The antibody Fv in this study covers a mixed surface on a bacterial DUF1330 domain-containing protein. A methionine-rich helical face lies beside strands and loops that expose both hydrophobic and charged side chains. Every structure and binding effect described here is a computational prediction, not a measurement.

Target sequence: MKVMMQVECRDWDHWKKAYDAHAPVRVGFQQDIFVGHEAENPNNVVLIVEIPSMEAMQEFMQRPDNAKAIADSGVNVESIKVTPLAD

Starting Fv: VH: QVQLVQSGAEVKKPGASVKVSCKASGYTADLLLASWVRQAPGQGIEWMGWILPFGLMTNYAQKVQGRVTMTTDRSTSTAYMDLRSLRSDDTAVYYCARGVRRPGESFGEPFGMRVWGQGTTVTVSS VL: DVVMTQSPLSLPVTLGQPASISCRSSQSLEFSPGKYLLNWFQQRPGQSPRRLIYKASNRASGVPDRFSGSGSGTDFTLKISRVEAEDVGFYYCMQSLESPYTFGGGTKVEIK

Computed backbone of the complex, before any changes:
């Protein structure tokens, strides 16, 4: 299933480096369709990803190393929006 | 607009558990994280933790770590907070609060704790 | 943990007069340049809290324009330009920069 994720970060370059460094953990779970930001607001991150299911994403996100990775990526958690997509 | 309605007051003995529900109605498709706080009688507000949309992730205050579980049920638009091994100093009013993003608002604007439930009084006494 | 310190603890005020509440954090609340994750909440007697201000200076929807927030770094202020009877209650600052999110000790506003 495809999911769009939106989040405000402190700094796009820092977030992107952290995201890319964490890529090995996502192999076999998640395929990146789009990884970017709003054109005029670089700290407004937009992800479109393919995942097996929301249950699988929940299991992935709940691993302790992923909680630390999110904290270290510099995101405003109160801004996180998750939107399942349909064709 | 979103409204949050919490479950009713509870009286518990030390060592018991309590599960507080927080049901959202209205435009629930725009709900962001759910946060839980509590307020002991005559005291200020203490943050307990949050849970991301779809139950994707939780973060708990160290003071309640190991005794609290926060969950969501998307089909009923309800968030839950389960506090175990209750002690007398857990006596408080428990509030849920949710972030809400309105249509047309700027992407990335944090609106956490924008809508609040009415509170649930939990009394723990021997 | 980020410590949030409010002053004054109690603020008796005359109707129609201004009120000002101070909040200090033990570290900078800067999330990105010029953006501070500092919030102000109002709790009227017997009611749940409600947000007045987010990101230090942004008024929440439905909040009267007599409420304003300002500040940067570690020092923040909530102002009520003309206090009304309905403004009685407790006011709390809260930082949402780092977990655990932490509140100030509160300021009781009452009419004298």
């Amino acid at each position: 299933m495809k999911v769009m994720m939106q989040v405000e970060c402190r700094d796009w370059d820092h977030w992107k480096k952290a995201y890319d460094a964490h890529a090995p953990v996502r192999v076999g779970f998640q395929q990146d369709i789009f990884v970017g930001h709003e054109a005029e607001n670089p700290n407004n991150v937009v992800l479109i990803v393919e995942i097996p299911s929301m249950e699988a994403m929940q299991e992935f996100m709940q691993r302790p190393d992923n909680a630390k990775a999110i904290a270290d990526s510099g995101v405003n958690v109160e801004s996180i929006k998750v939107t399942p997509l349909a064709d | 607009q979103v409204q949050l309605v919490q479950s009713g007051a509870e009286v518990k003995k030390p060592g018991a558990s309590v599960k507080v529900s927080c049901k959202a109605s209205g435009y629930t498709a725009d709900l962001l994280l759910a946060s839980w706080v509590r307020q002991a009688p005559g005291q200020g507000i203490e943050w307990m933790g949050w849970i991301l949309p779809f139950g994707l992730m939780t973060n708990y205050a160290q003071k309640v770590q190991g005794r609290v579980t926060m969950t969501t049920d998307r089909s009923t638009s309800t968030a839950y907070m389960d506090l175990r091994s209750l002690r007398s100093d857990d006596t408080a009013v428990y509030y849920c609060a949710r972030g809400v993003r309105r249509p047309g608002e700027s992407f990335g604007e944090p609106f956490g704790m924008r809508v609040w439930g009415q509170g649930t009084t939990v009394t723990v006494s021997s | 943990d980020v410590v949030m310190t409010q002053s004054p603890l109690s603020l008796p005020v005359t109707l129609g007069q201004p009120a000002s509440i101070s909040c200090r954090s033990s570290q900078s609340l800067e999330f990105s340049p010029g953006k501070y994750l500092l919030n102000w909440f109002q709790q009227r007697p017997g009611q749940s809290p409600r947000r007045l201000i987010y990101k230090a200076s942004n008024r929440a929807s439905g909040v009267p324009d007599r409420f304003s927030g300002s500040g940067s770094g570690t020092d923040f202020t909530l102002k009520i330009s003309r206090v009304e009877a309905e403004d009685v209650g407790f006011y709390y600052c809260m930082q949402s920069l780092e977990s655990p999110y932490t509140f100030g000790g509160g300021t009781k506003v009452e009419i004298k």

Numbering is sequential along each chain. H: and L: mark the heavy and light chains, and residues without a prefix belong to the target. At the outset, CDR-H2 lies against the helical face, CDR-H3 reaches the strands, and CDR-L1 sits over Glu8 to Arg10. Each variant is built on the best design so far, the working design, and compared with it.

Relative to the starting design, H:leucine 56 to proline weakens the predicted association. This CDR-H2 leucine nestles among Met54, Met57, Gln58, Met61 and Val82, whereas proline reaches only Gln62. Its neighbours suffer too: H:Leu52 leaves Ile80, and H:Phe54 leaves Met54 and Pro84. New contacts elsewhere, including a salt bridge from H:Glu105 to Lys81, evidently do not compensate.

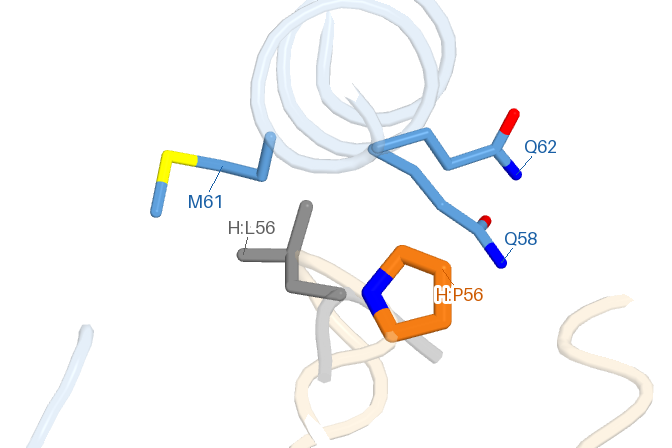
H:leucine 56 to proline near Gln58, Met61 and Gln62, with the old binder laid onto the new pose, the old side chain gray, the new one orange and target residues blue. These views use one predicted model apiece and draw its polar contacts as dashes; the description keeps to bonds found in a majority of the models.

The variant carrying H:leucine 33 to phenylalanine and L:serine 32 to leucine falls far below the working design in predicted binding. In CDR-H1, the phenylalanine rests against Glu78, which leucine only grazed. In CDR-L1, the new leucine keeps Arg10 and adds Asn43, but neighbouring L:Phe31 loses its backbone hydrogen bond to Arg10. Both replacements bring hydrophobic bulk to polar residues, and their effects cannot be separated.

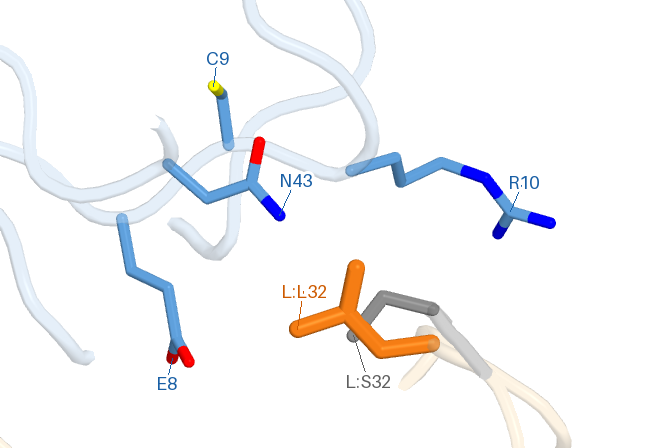
L:serine 32 to leucine beside Glu8, Cys9, Arg10 and Asn43.

On its own, H:leucine 33 to glutamine looks neutral for predicted binding. The leucine's faint contact with Val77 and Glu78 disappears. Elsewhere, CDR-H2 loosens at Met54 and Gln58 while contacts form with Val82, Asn76 and Glu78, and these shifts may cancel.

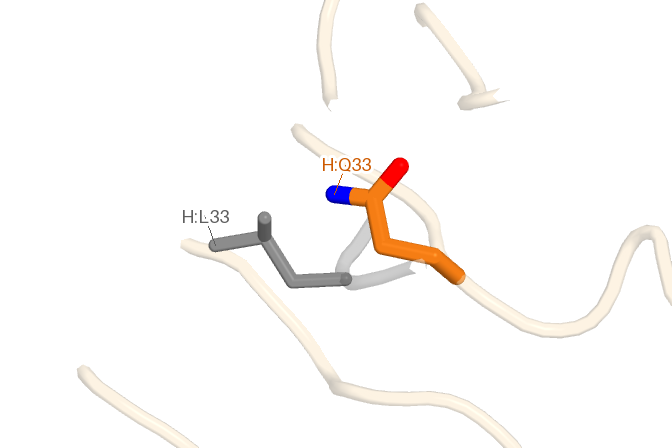
H:leucine 33 to glutamine, with the old binder laid onto the new pose and no target residue close enough to draw.

For H:glycine 112 to arginine, the computed consequence is little difference. The CDR-H3 glycine hardly reaches Glu78, whereas arginine forms a salt bridge with it and a hydrogen bond to Asn76. The chemistry is complementary, but H:Phe107 loses Glu38 and H:Pro110 loses Glu78, so the arginine may simply trade one set of contacts for another.

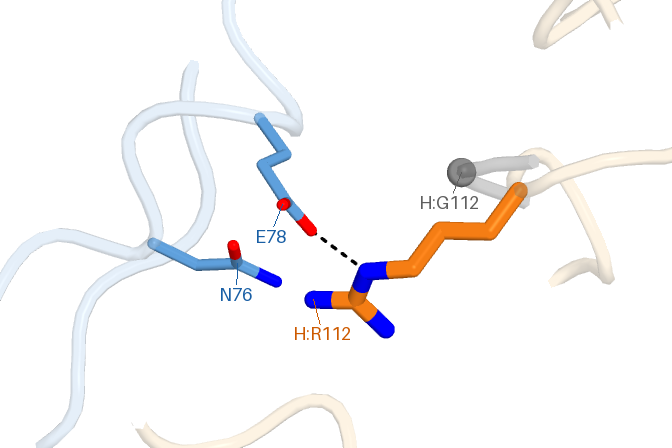
H:glycine 112 to arginine with Asn76 and Glu78.

Compared with the working design, H:leucine 56 to valine weakens the modelled association. Of the leucine's partners, only Met57 remains. Valine is hydrophobic but a carbon shorter, and probably cannot reach across the patch to Met54, Met61 and Val82.

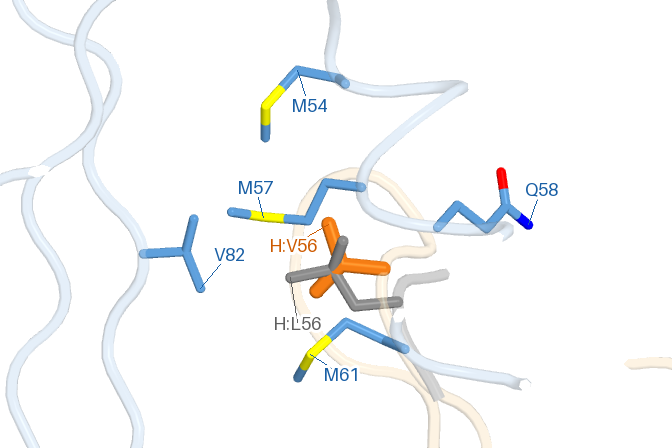
H:leucine 56 to valine among Met54, Met57, Gln58, Met61 and Val82.

With H:leucine 33 to threonine, the Fv roughly matches the working design in predicted binding. Threonine still brushes Val77 but no longer Glu78. As with glutamine, an uncharged polar side chain seems acceptable at this marginal position.

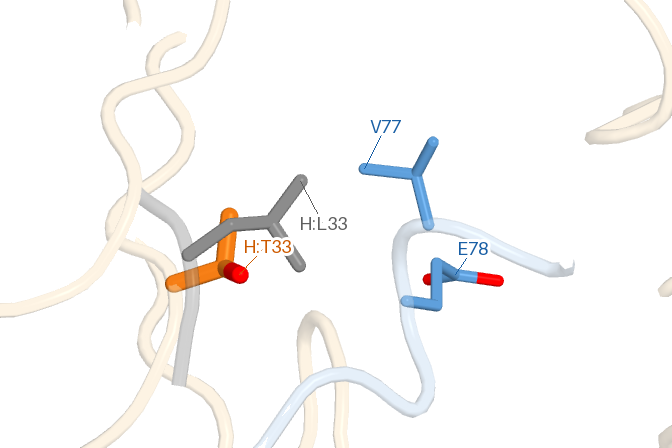
H:leucine 33 to threonine near Val77 and Glu78.

Changing H:phenylalanine 54 to glutamate hurts predicted binding. The CDR-H2 ring spans Met54, Val82 and Pro84, and glutamate retains only Met54. A carboxylate is likely a poor substitute for a broad aromatic face on this nonpolar surface.

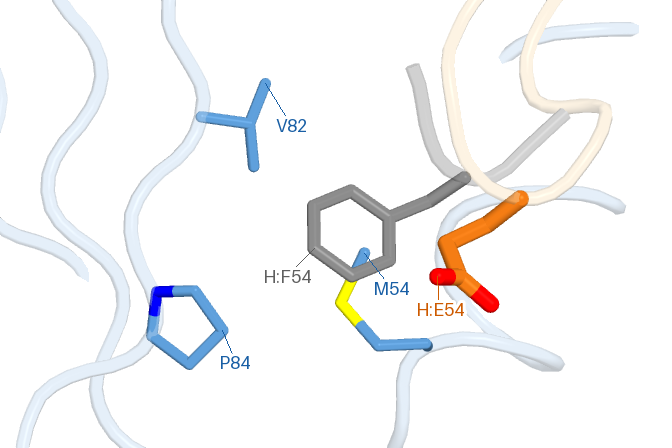
H:phenylalanine 54 to glutamate beside Met54, Val82 and Pro84.

For H:alanine 34 to valine, the predicted consequence is a gain, and this variant becomes the working design. Neither side chain at this CDR-H1 position touches the target consistently, so contacts do not explain the result. Valine might support the loops from within the antibody, but that is conjecture.

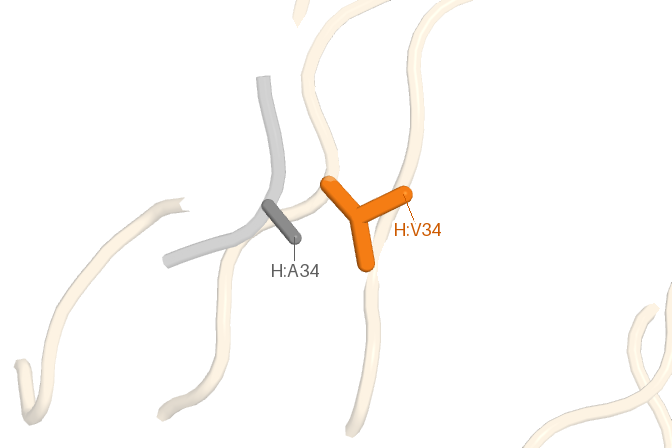
H:alanine 34 to valine, with no target residue close enough to draw.

Against the new working design, H:aspartate 30 to tyrosine together with L:lysine 35 to tyrosine greatly weakens the predicted association. The CDR-H1 position has no persistent contact before or after. The CDR-L1 lysine, now only lightly touching Glu8, gives way to a tyrosine that does not engage the target, while L:Tyr101 gains contact with Glu78. Removing two charges may spoil electrostatic complementarity, but these small contact changes hardly account for the loss, and neither replacement is tested alone.

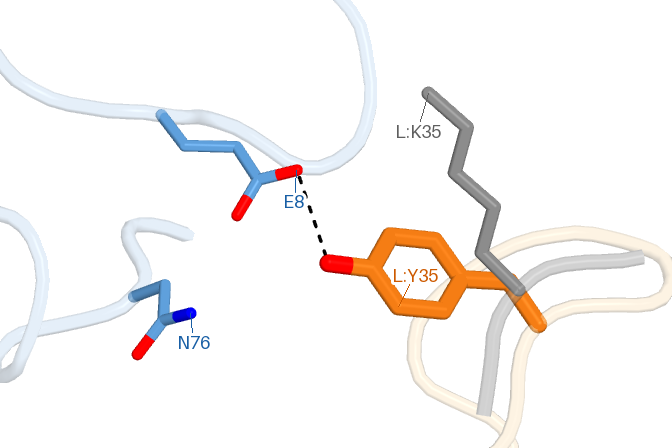
L:lysine 35 to tyrosine near Glu8 and Asn76.

The variant carrying H:leucine 56 to isoleucine underperforms the working design in modelled binding. Like valine, isoleucine holds only Met57, and H:Gly55 also loses its backbone hydrogen bond to Gln62, although H:Phe111 settles against Ser79. Isoleucine has leucine's volume but branches nearer the backbone, which suggests that shape matters here.

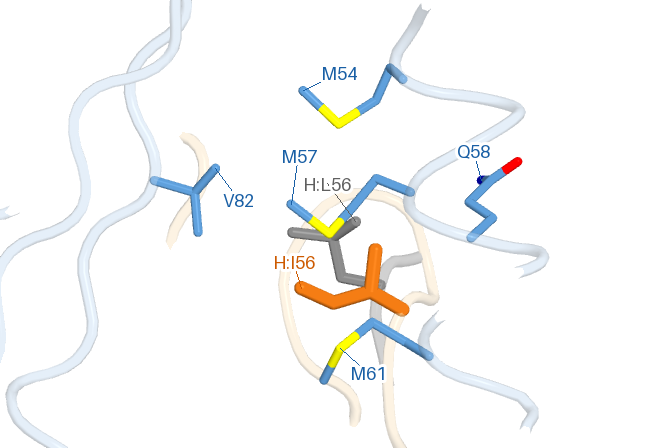
H:leucine 56 to isoleucine among Met54, Met57, Gln58, Met61 and Val82.

Replacing H:leucine 33 with glutamate hurts predicted binding badly. In this working design the leucine rests on Val77, and glutamate gives that up. The backbone hydrogen bonds from H:Gly55 to Gln62 and from L:Glu30 to Arg10 also go, as does H:Met57's contact with Ala67. Since glutamine and threonine are tolerated, albeit before H:Val34 was introduced, negative charge near Glu78 is a plausible cause.

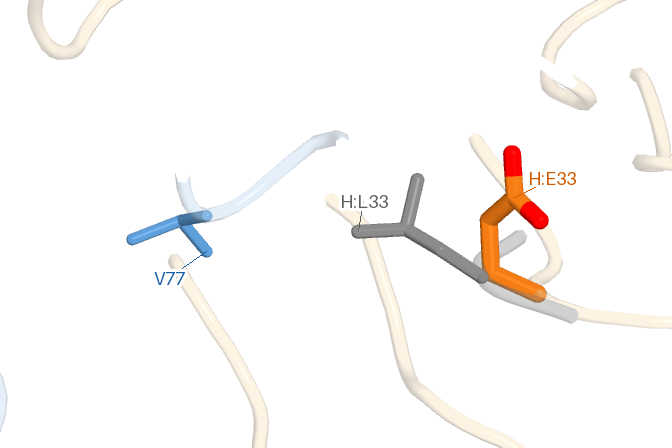
H:leucine 33 to glutamate near Val77.

For H:phenylalanine 111 to serine combined with L:glutamate 30 to leucine, the computed result is a gain, and both are carried forward. In CDR-H3, serine skims Glu78 and Ser79 just as phenylalanine did, while adjacent H:Gly112 gains a backbone-to-backbone hydrogen bond with Glu78. In CDR-L1, leucine preserves the hydrogen bond to Arg10, which uses the binder's backbone, though L:Phe31 loses Gly74. A smaller residue may let CDR-H3 settle closer, but neither replacement can be credited alone.

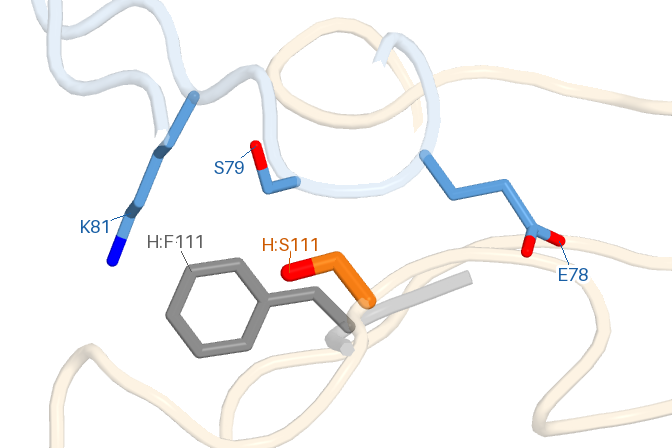
H:phenylalanine 111 to serine near Glu78, Ser79 and Lys81.

Relative to this updated working design, H:leucine 56 to isoleucine leaves the predicted association about unchanged, and leucine stays. Isoleucine now holds Met61 as well as Met57, though it still misses Met54, Gln58 and Val82. The H:Gly112 hydrogen bond and L:Leu37's contact with Asn76 are lost. Keeping Met61 may soften the penalty, so the cost of isoleucine seems to depend on its surroundings.

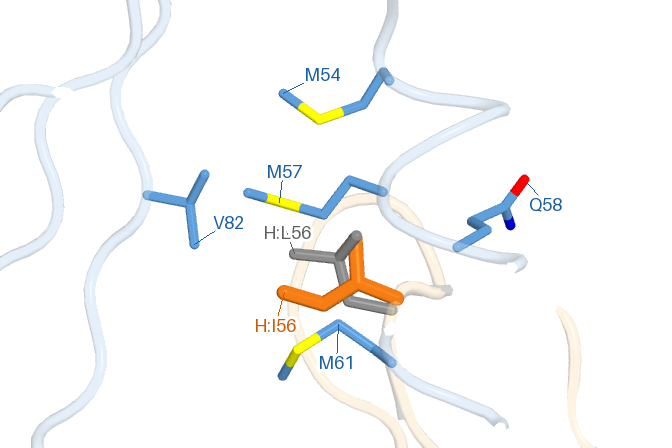
H:leucine 56 to isoleucine in the updated design, with Met54, Met57, Gln58, Met61 and Val82.

With H:serine 111 to glycine, the Fv outperforms the working design in predicted binding and takes its place. Glycine only brushes Glu78, while H:Arg101 gains a hydrogen bond to Gln6. The H:Gly112 hydrogen bond, the L:Arg51 salt bridge to Glu78 and the L:Leu37 contact with Asn76 all disappear. Contacts alone therefore explain little, though glycine may allow CDR-H3 a more comfortable backbone conformation.

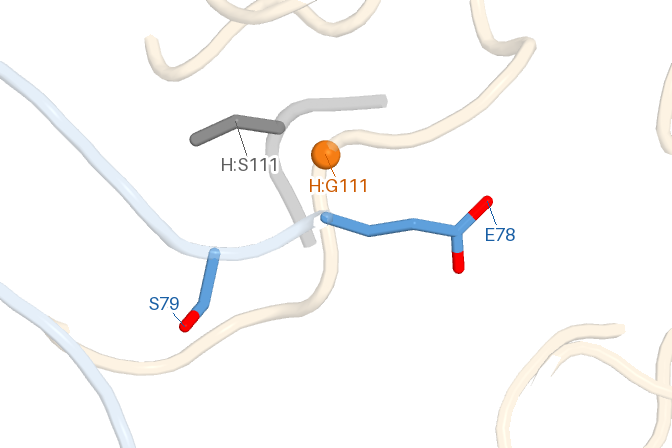
H:serine 111 to glycine near Glu78 and Ser79.

Changing H:phenylalanine 107 to threonine appears neutral for predicted binding and is not kept. The CDR-H3 ring covers Gln6, Val7, Glu38, Asn44 and Val45, whereas threonine touches Val7, Glu8 and Asn44. Meanwhile, H:Arg101 exchanges its hydrogen bond to Gln6 for one to the Ser79 backbone and moves away from Lys81. Relief of that like-charge pairing may offset the smaller footprint on this largely polar patch.

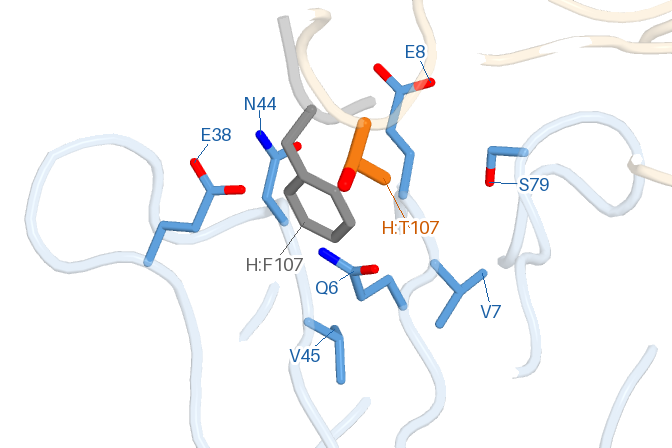
H:phenylalanine 107 to threonine with Gln6, Val7, Glu8, Glu38, Asn44, Val45 and Ser79.

The best design overall carries H:alanine 34 to valine, H:phenylalanine 111 to glycine and L:glutamate 30 to leucine. Its predicted binding is far better than that of the starting Fv, and its interface is modelled with confidence.

Final Fv: VH: QVQLVQSGAEVKKPGASVKVSCKASGYTADLLLVSWVRQAPGQGIEWMGWILPFGLMTNYAQKVQGRVTMTTDRSTSTAYMDLRSLRSDDTAVYYCARGVRRPGESFGEPGGMRVWGQGTTVTVSS VL: DVVMTQSPLSLPVTLGQPASISCRSSQSLLFSPGKYLLNWFQQRPGQSPRRLIYKASNRASGVPDRFSGSGSGTDFTLKISRVEAEDVGFYYCMQSLESPYTFGGGTKVEIK

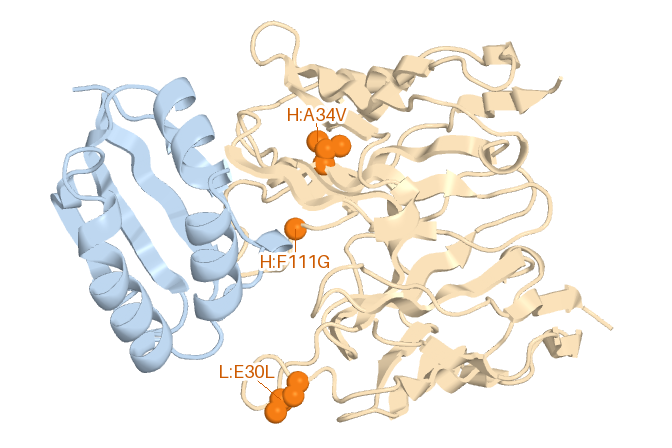
The whole final complex, with the target pale blue, the binder pale orange and side chains that differ from the start as orange spheres.

For this target, the predictions favor a well-fitted hydrophobic CDR-H2. H:Leu56 covers Met54, Met57, Met61 and Val82, and H:Phe54 extends that cover to Pro84. H:Trp50, H:Leu52 and H:Met57 add nonpolar contacts, while the H:Gly55 backbone bonds to Gln58 and Gln62. On the light chain, L:Phe31 lies along Glu8 to Arg10, backbone hydrogen bonds hold Arg10, and L:Lys35 and L:Lys55 pair with Glu8, although none of these is tested alone.

Away from the main contacts, the models prefer valine at H:34 and glycine at H:111, and accept leucine at L:30. They tolerate threonine at H:107 and uncharged polar residues at H:33. They disfavor proline or valine at H:56, where isoleucine at best ties with leucine, and glutamate at H:33 or H:54. Both pairs of bulky replacements across CDR-H1 and CDR-L1 also fare very poorly, and an added salt bridge to Glu78 brings no predicted gain by itself.